Scientist: Which part of the target, an S26 family signal peptidase from the Terrabacteria group, does this nanobody cover?

Colleague: A patch formed by its N-terminal strand and helix, together with neighboring strands and loops. None of these binders has been made or tested, so every structure and binding effect is a prediction.

Scientist: The target sequence is: MTDRIENVLASEGLFVNTTAGVSMWPMLRDRRDVIVIRPLRDGERLKIGDVPLYRDGDRYVLHRVVGVHDGWYAIRGDNCLPTERVPNDRILGVLCEFHRGARRVNVESRGYRMYWRFWLAVWPVRKLWKLVHGGLLGLRP

The starting nanobody, numbered sequentially along its chain, is: QVQLQESGGGLVQAGGSLRLSCAASGSILSTNPVGWYRQAPGKQREFVAISPPESPIYAGSVKGRFTISRDNAKNTVYLQMNSLEPEDTAVYYCNVLRSDEIYWGQGTQVTVSA

A model of the two together, with the target as the first chain:
């Protein structure tokens, strides 16, 4: 018997699993750390720093809100260069807790809030570093 | 096609123990996280435990009493349930997420008598 993640969220009120890939590194490691996703409450709006689960075609993506607009969000993975425009109706749920190894982190905690505010604040430095390393690795004759 | 089969349920007195098994064809359980959920009569299905490659995660109500483990050679995941209480009575399901779909087993009944 198979089921889609949005159906589990609707019926169980919670979705718990690991993630694949490195797009939310350093917060989440590939296939090691556990995420806990809840559905949005009626009328809930995401804020900068929230980490929604959203659908992109046949894929599910878990990235961070970096901008809030009327009808859509600007969303970017913590380890990614592109910022995506994601309409409100593609949001399936939002991260409420994660486990980095044995350490449980609630997204409302002060330490977590300091982490992502810092991570976003240093984005210009991180962007430059990725462009320089991408250029060096991909263009060295 | 992923097919999962739970086993090991049964009737046990409060304070007793049971070990549930979740078996699958192929290597899917050794390469993917395996979750355990339960559904008591008249209630919604609820999270019990998940076994990622590193550290298992448990629901608060079962933490310290339940232990999840793997046998990759047999492609089987176990849920050891100790100090069982009547509130643990439910149908227990295992699941796995693969290719953005969640595969469920058929379930195994656990009944804990006072």
């Amino acid at each position: 018997m198979t089921d889609r993640i949005e159906n589990v969220l609707a019926s169980e009120g919670l979705f718990v699993n690991t993630t694949a890939g490195v797009s939310m590194w350093p917060m989440l490691r590939d296939r090691r750390d556990v995420i806990v996703i809840r559905p949005l409450r009626d009328g809930e709006r995401l804020k900068i720093g929230d980490v929604p689960l959203y659908r992109d075609g046949d894929r599910y993506v878990l990235h961070r809100v970096v901008g809030v607009h009327d009808g859509w969000y600007a969303i970017r993975g913590d380890n990614c260069l592109p910022t995506e425009r994601v309409p409100n109706d593609r949001i399936l749920g939002v991260l409420c807790e994660f486990h980095r190894g044995a350490r449980r982190v609630n997204v409302e905690s002060r330490g977590y809030r300091m982490y992502w505010r810092f991570w976003l604040a240093v984005w210009p430095v991180r962007k430059l570093w990725k462009l320089v390393h991408g250029g060096l690795l991909g263009l060295r004759p | 096609q992923v097919q999962l089969q739970e086993s090991g349920g049964g009737l046990v007195q409060a304070g007793g123990s049971l070990r549930l098994s979740c078996a699958a064809s192929g290597s899917i359980l050794s390469t993917n996280p395996v979750g355990w959920y339960r559904q008591a009569p008249g209630k919604q299905r609820e999270f019990v435990a998940i076994s990622p490659p590193e550290s298992p995660i448990y629901a608060g109500s079962v933490k310290g009493r339940f232990t999840i483990s793997r046998d990759n050679a047999k492609n089987t995941v176990y849920l050891q349930m100790n100090s069982l209480e009547p509130e643990d009575t439910a149908v227990y399901y295992c699941n796995v997420l693969r290719s953005d779909e969640i595969y469920w087993g058929q379930g195994t009944q656990v009944t804990v008598s006072a």

Tell me whether changing the binder's asparagine 32 to tyrosine, in CDR1, affects binding.

Colleague: It seems to: predicted binding improves, and this becomes the current lead. The starting design has no reliable placement on the target. Tyr32 makes no lasting contact with it either, so the contacts don't explain the gain.

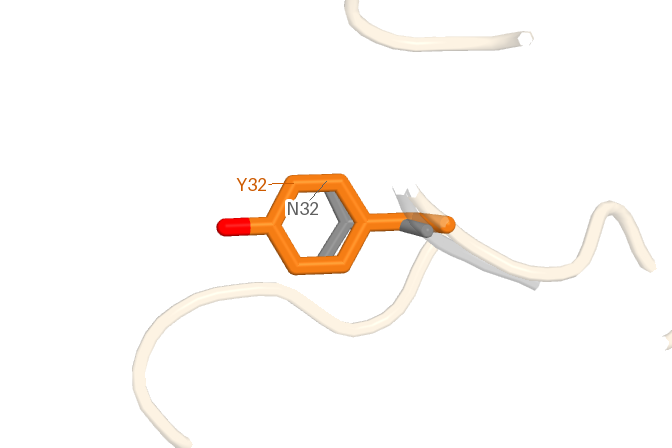
Asparagine 32 to tyrosine, with the old side chain gray and the new one orange; target residues, blue in these close-ups, are too distant to appear here. Only one of the repeated predictions is pictured each time, with dashes for its possible hydrogen bonds; the text follows the consensus of the predictions, so the two can differ.

Scientist: Does mutating proline 33 to glutamine, next door, compromise recognition of the target?

Colleague: Yes, predicted recognition suffers badly. Pro33 rests against the target's Thr18, whereas the glutamine variant has no dependable pose. A longer, polar side chain may not fit there.

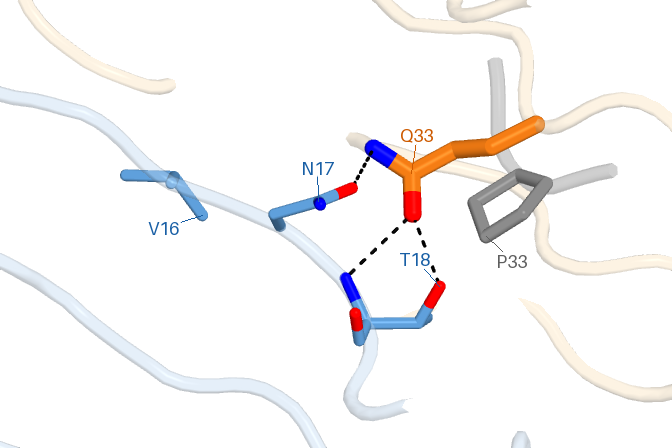
Proline 33 to glutamine, with the target's Val16, Asn17 and Thr18.

Scientist: Rate tyrosine 103 to isoleucine, in CDR3: helps, hurts, or neutral?

Colleague: It hurts, in the prediction. Tyr103 lies against the target's Thr2, and with isoleucine the binder's placement becomes uncertain. A branched side chain may be a poor substitute for the broad, flat ring.

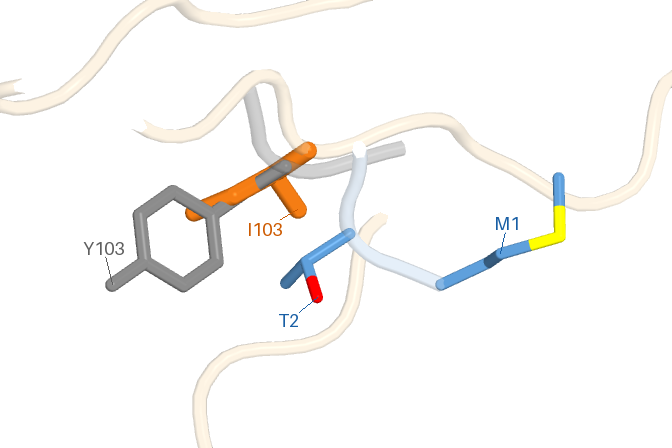
Tyrosine 103 to isoleucine, beside the target's Met1 and Thr2.

Scientist: Does leucine 97 to serine, also in CDR3, affect binding?

Colleague: It appears to: modelled binding weakens sharply. Leu97 touches the target's Ile5 and Asn17, while the serine variant finds no convincing fit. Small, polar serine probably leaves the hydrophobic Ile5 poorly covered.

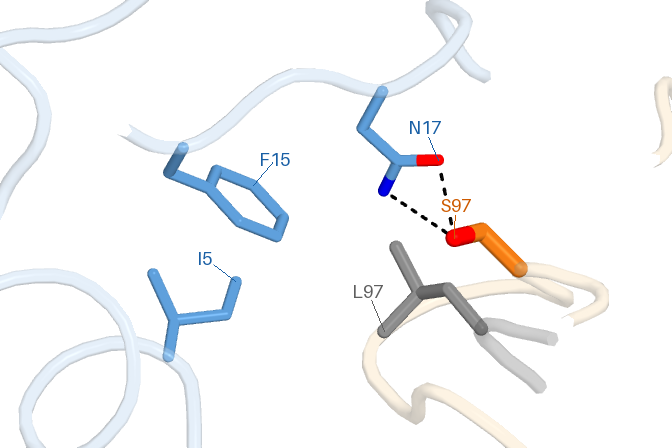
Leucine 97 to serine, with the target's Ile5, Phe15 and Asn17.

Scientist: Is recognition compromised by proline 52 to aspartate, in CDR2?

Colleague: Yes, severely, according to the prediction. Pro52 sits against the target's Val34, and no trustworthy pose remains with aspartate. Placing a charge against a nonpolar side chain is likely costly, and the loop also loses proline's rigidity.

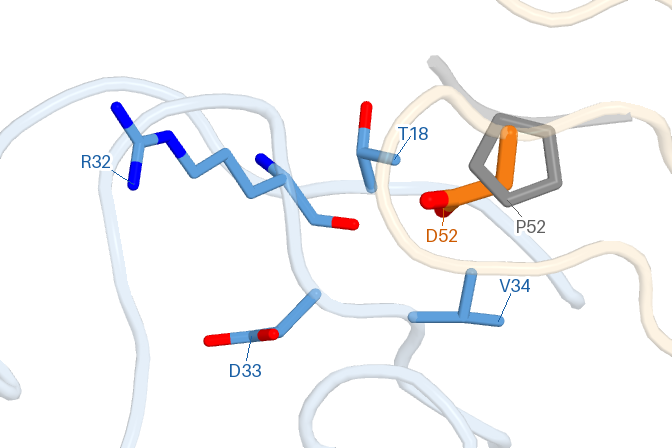
Proline 52 to aspartate, laid onto the earlier design's pose near the target's Thr18, Arg32, Asp33 and Val34.

Scientist: This round combines two CDR2 mutations, isoleucine 50 to lysine and glutamate 54 to arginine. How do you rate the pair?

Colleague: It is predicted to hurt a great deal. Ile50 nestles against the target's Val16 and Asn17, and Glu54 forms a salt bridge with the target's Arg29, though it also lies near the like-charged Asp33. The double mutant cannot be placed reliably. Lysine might bury a charge and arginine might repel Arg29, but this round can't separate the two.

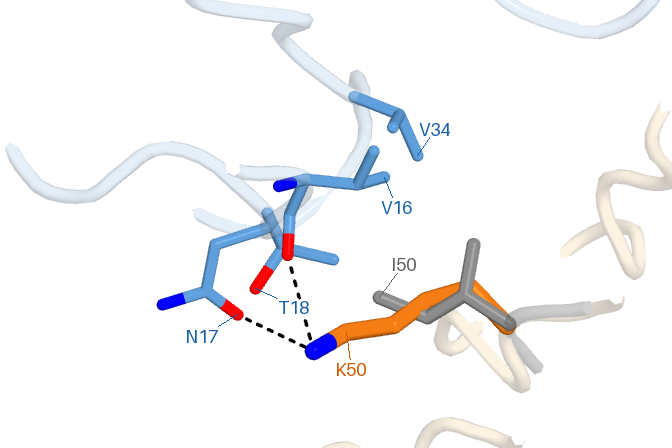
Isoleucine 50 to lysine, with the target's Val16, Asn17, Thr18 and Val34.

Scientist: Tell me whether isoleucine 102 to tyrosine, in CDR3, affects binding.

Colleague: It seems to: predicted binding is far weaker. Ile102 forms a backbone-to-backbone hydrogen bond with the target's Asp3 and tucks in among Asp3, Ile5, Val8 and Phe15. The tyrosine variant has no settled pose, perhaps because the ring is too large for that mostly hydrophobic pocket.

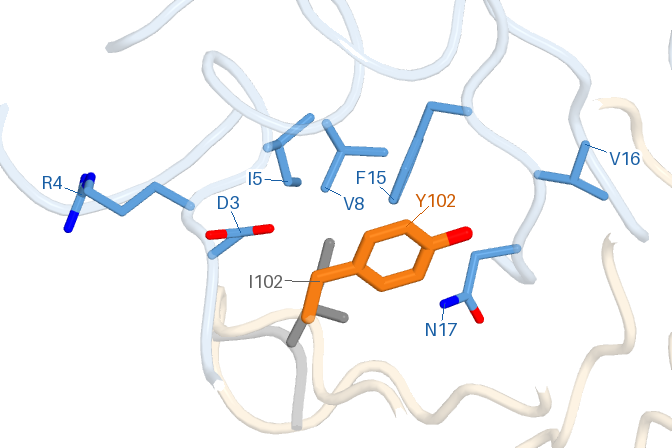
Isoleucine 102 to tyrosine, among target residues including Asp3, Ile5, Val8 and Phe15.

Scientist: Does glutamate 54 to methionine, on its own, compromise recognition?

Colleague: Yes, heavily, in the prediction. Methionine can't keep the salt bridge to the target's Arg29, and the binding geometry becomes uncertain. That attraction apparently matters more than any repulsion from the target's Asp33.

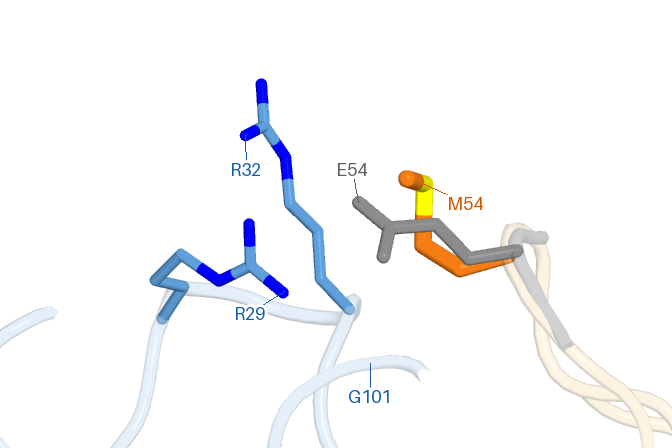
Glutamate 54 to methionine, laid onto the earlier design's pose near the target's Arg29, Arg32 and Gly101.

Scientist: Rate proline 33 to leucine: helps, hurts, or neutral?

Colleague: It hurts the computed binding badly. Proline's contact with the target's Thr18 gives way to no clear pose at all. Leucine is nonpolar yet fares like glutamine, which points toward bulk, or the loss of proline's backbone constraint, more than polarity.

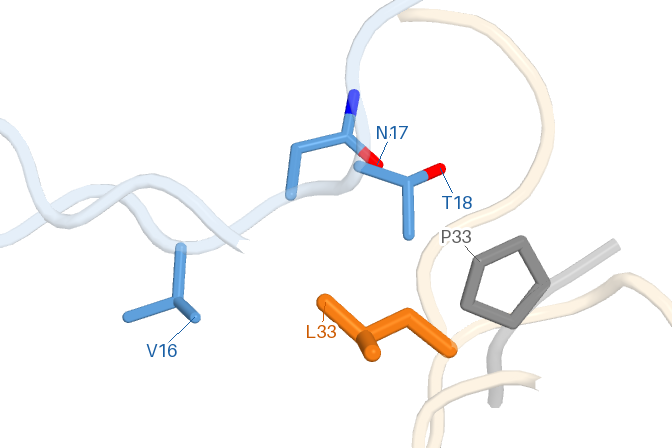
Proline 33 to leucine, with the target's Val16, Asn17 and Thr18.

Scientist: Does isoleucine 102 to serine make a difference to binding?

Colleague: It seems to: expected binding falls steeply, and the pose is no longer dependable. Serine could in principle keep the backbone bond to the target's Asp3, but it offers little to Ile5, Val8 and Phe15. The pocket probably needs hydrophobic filling.

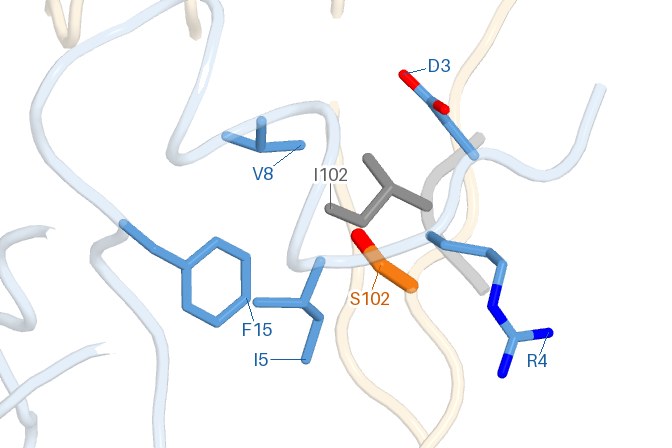
Isoleucine 102 to serine, with the target's Asp3, Arg4, Ile5, Val8 and Phe15.

Scientist: Does glutamate 54 to tryptophan compromise recognition?

Colleague: Yes, predicted recognition is much poorer. The carboxylate that pairs with the target's Arg29 is gone, and no reliable arrangement emerges. Tryptophan can stack against arginine, but here that doesn't seem to replace a negative charge.

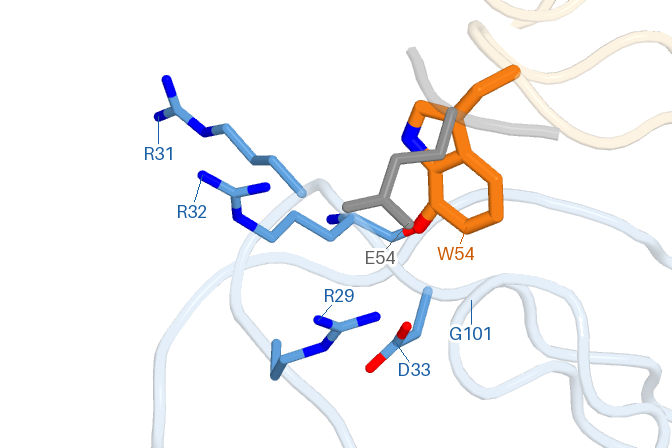
Glutamate 54 to tryptophan, near target residues including Arg29, Arg31, Arg32 and Asp33.

Scientist: How would you rate isoleucine 102 to phenylalanine?

Colleague: It is predicted to hurt greatly. Isoleucine's fit against the target's Ile5, Val8 and Phe15 is replaced by an uncertain pose. Phenylalanine lacks tyrosine's hydroxyl and still does badly, so I infer that the pocket selects for size and shape as well as hydrophobicity.

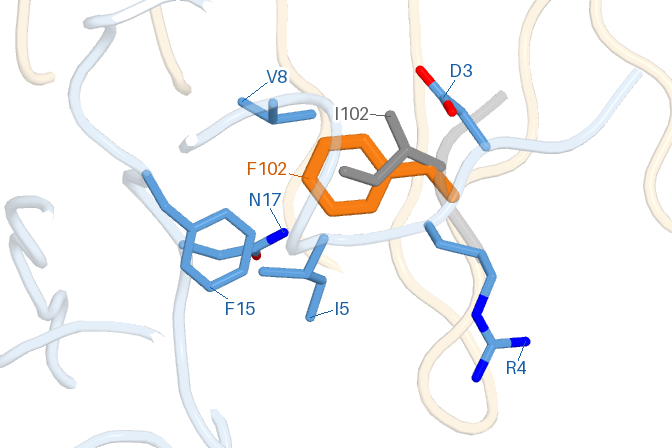
Isoleucine 102 to phenylalanine, among target residues including Ile5, Val8 and Phe15.

Scientist: Tell me whether isoleucine 57 to proline, in CDR2, affects binding.

Colleague: It seems to: modelled binding weakens drastically. Ile57 leans on the target's Val34 and His99, while the proline variant lacks a credible placement. Proline has less reach and may also distort the backbone.

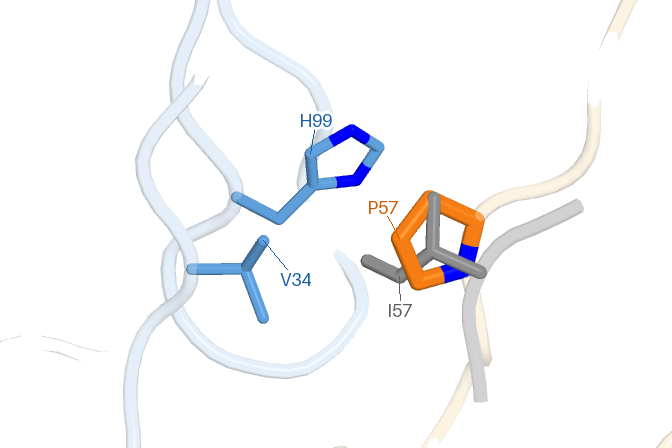
Isoleucine 57 to proline, with the target's Val34 and His99.

Scientist: Does leucine 97 to tyrosine compromise recognition?

Colleague: No, predicted recognition improves, and this becomes the current lead. Tyr97 keeps leucine's contacts with the target's Ile5 and Asn17 and also reaches Phe15. Nearby, the backbone of the binder's Asp100 gains a hydrogen bond to the target's Arg4. Considering the serine result too, this site seems to reward a large side chain that covers hydrophobic surface.

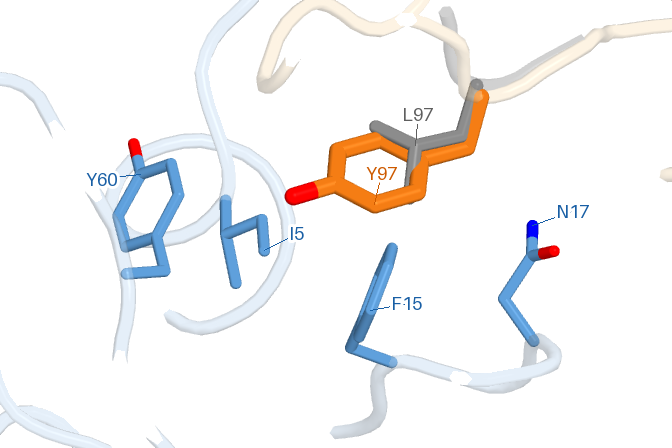
Leucine 97 to tyrosine, with the target's Ile5, Phe15, Asn17 and Tyr60.

Scientist: Rate leucine 29 to phenylalanine, in CDR1, together with glutamate 101 to tyrosine, in CDR3.

Colleague: The pair is predicted to help, and both mutations join the current lead. Binder position 29 has no persistent target contact before or after. Glu101 forms a salt bridge with the target's Arg4, whereas Tyr101 lies against that arginine. The binder's Asp100 also gains a hydrogen bond to the backbone of the target's Tyr60. That salt bridge looks dispensable, but neither mutation can take the credit alone.

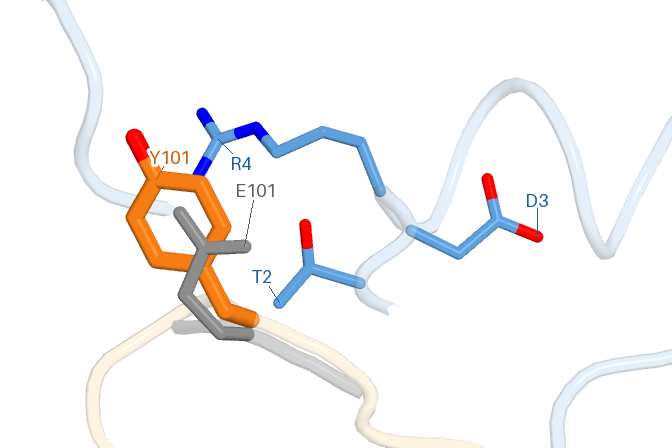
Glutamate 101 to tyrosine, with the target's Thr2, Asp3 and Arg4.

Scientist: Does proline 33 to asparagine affect binding?

Colleague: It appears to: predicted binding weakens greatly. Pro33 still meets the target's Thr18 in the current lead, but the asparagine variant has no secure pose. Although shorter than glutamine, it may still crowd the site, or leave the loop too loose.

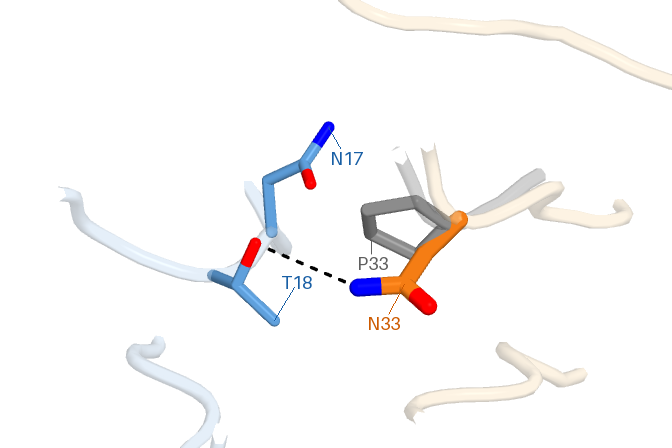
Proline 33 to asparagine, beside the target's Asn17 and Thr18.

Scientist: Does proline 33 to alanine compromise recognition?

Colleague: No, predicted recognition improves, making this the current lead. Where proline presses against the target's Thr18, alanine only grazes Asn17 and Thr18. The binder's Tyr32 now contacts the target's Arg31, while the binder's Trp104 loses its contact with the target's Glu12. So proline's rigidity isn't required. Limited space is the likelier reason glutamine, leucine and asparagine fare poorly.

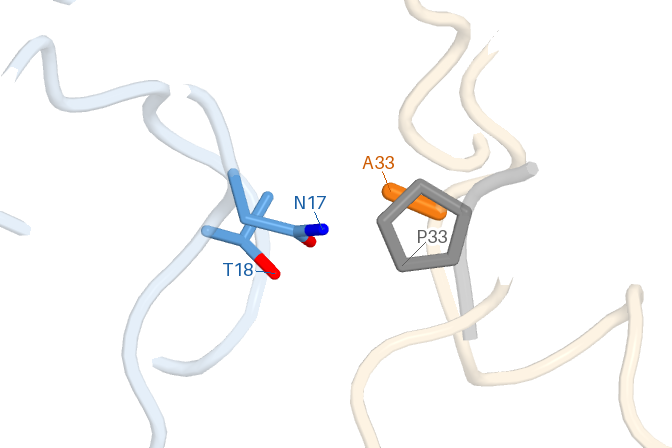
Proline 33 to alanine, beside the target's Asn17 and Thr18.

Scientist: Which design is best overall?

Colleague: That one, carrying Phe29, Tyr32, Ala33, Tyr97 and Tyr101. It is predicted to bind far better than the start, and its modelled interface is confident.

Its sequence is: QVQLQESGGGLVQAGGSLRLSCAASGSIFSTYAVGWYRQAPGKQREFVAISPPESPIYAGSVKGRFTISRDNAKNTVYLQMNSLEPEDTAVYYCNVYRSDYIYWGQGTQVTVSA

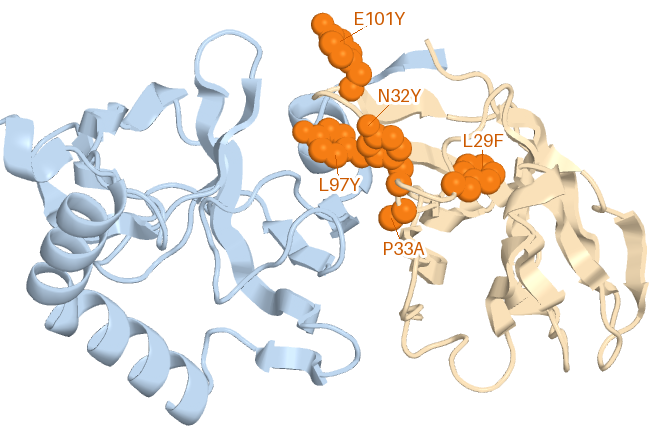
The final complex, with the target pale blue, the binder pale orange and side chains that differ from the start as orange spheres.

Scientist: So what does this target want from a binder?

Colleague: The predictions favor close hydrophobic coverage of the target's Ile5, Val8 and Phe15, with isoleucine at binder position 102 and tyrosine at 97. Backbone hydrogen bonds from the binder's Ile102 and Trp104 hold the target's Asp3 and Met1, while the binder's Asp100 and Tyr101 engage the target's Arg4. Tyrosine is preferred to isoleucine at binder position 103.

In CDR2, they favor keeping nonpolar Ile50, Pro52 and Ile57 around the target's Val34, and a negative charge at 54, whose salt bridge is with the target's Arg32 in the final model. In CDR1, they favor tiny alanine at 33, with Tyr32 against the target's Arg31. The framework also takes part, with Arg45 pairing with the target's Glu12 and Phe47 meeting its Val16, though no round varies those positions.

Scientist: And what should a binder avoid?

Colleague: The predictions disfavor larger side chains at binder position 33, aromatic rings at 102, serine at 97 or 102, aspartate at 52, proline at 57, and losing the negative charge at 54.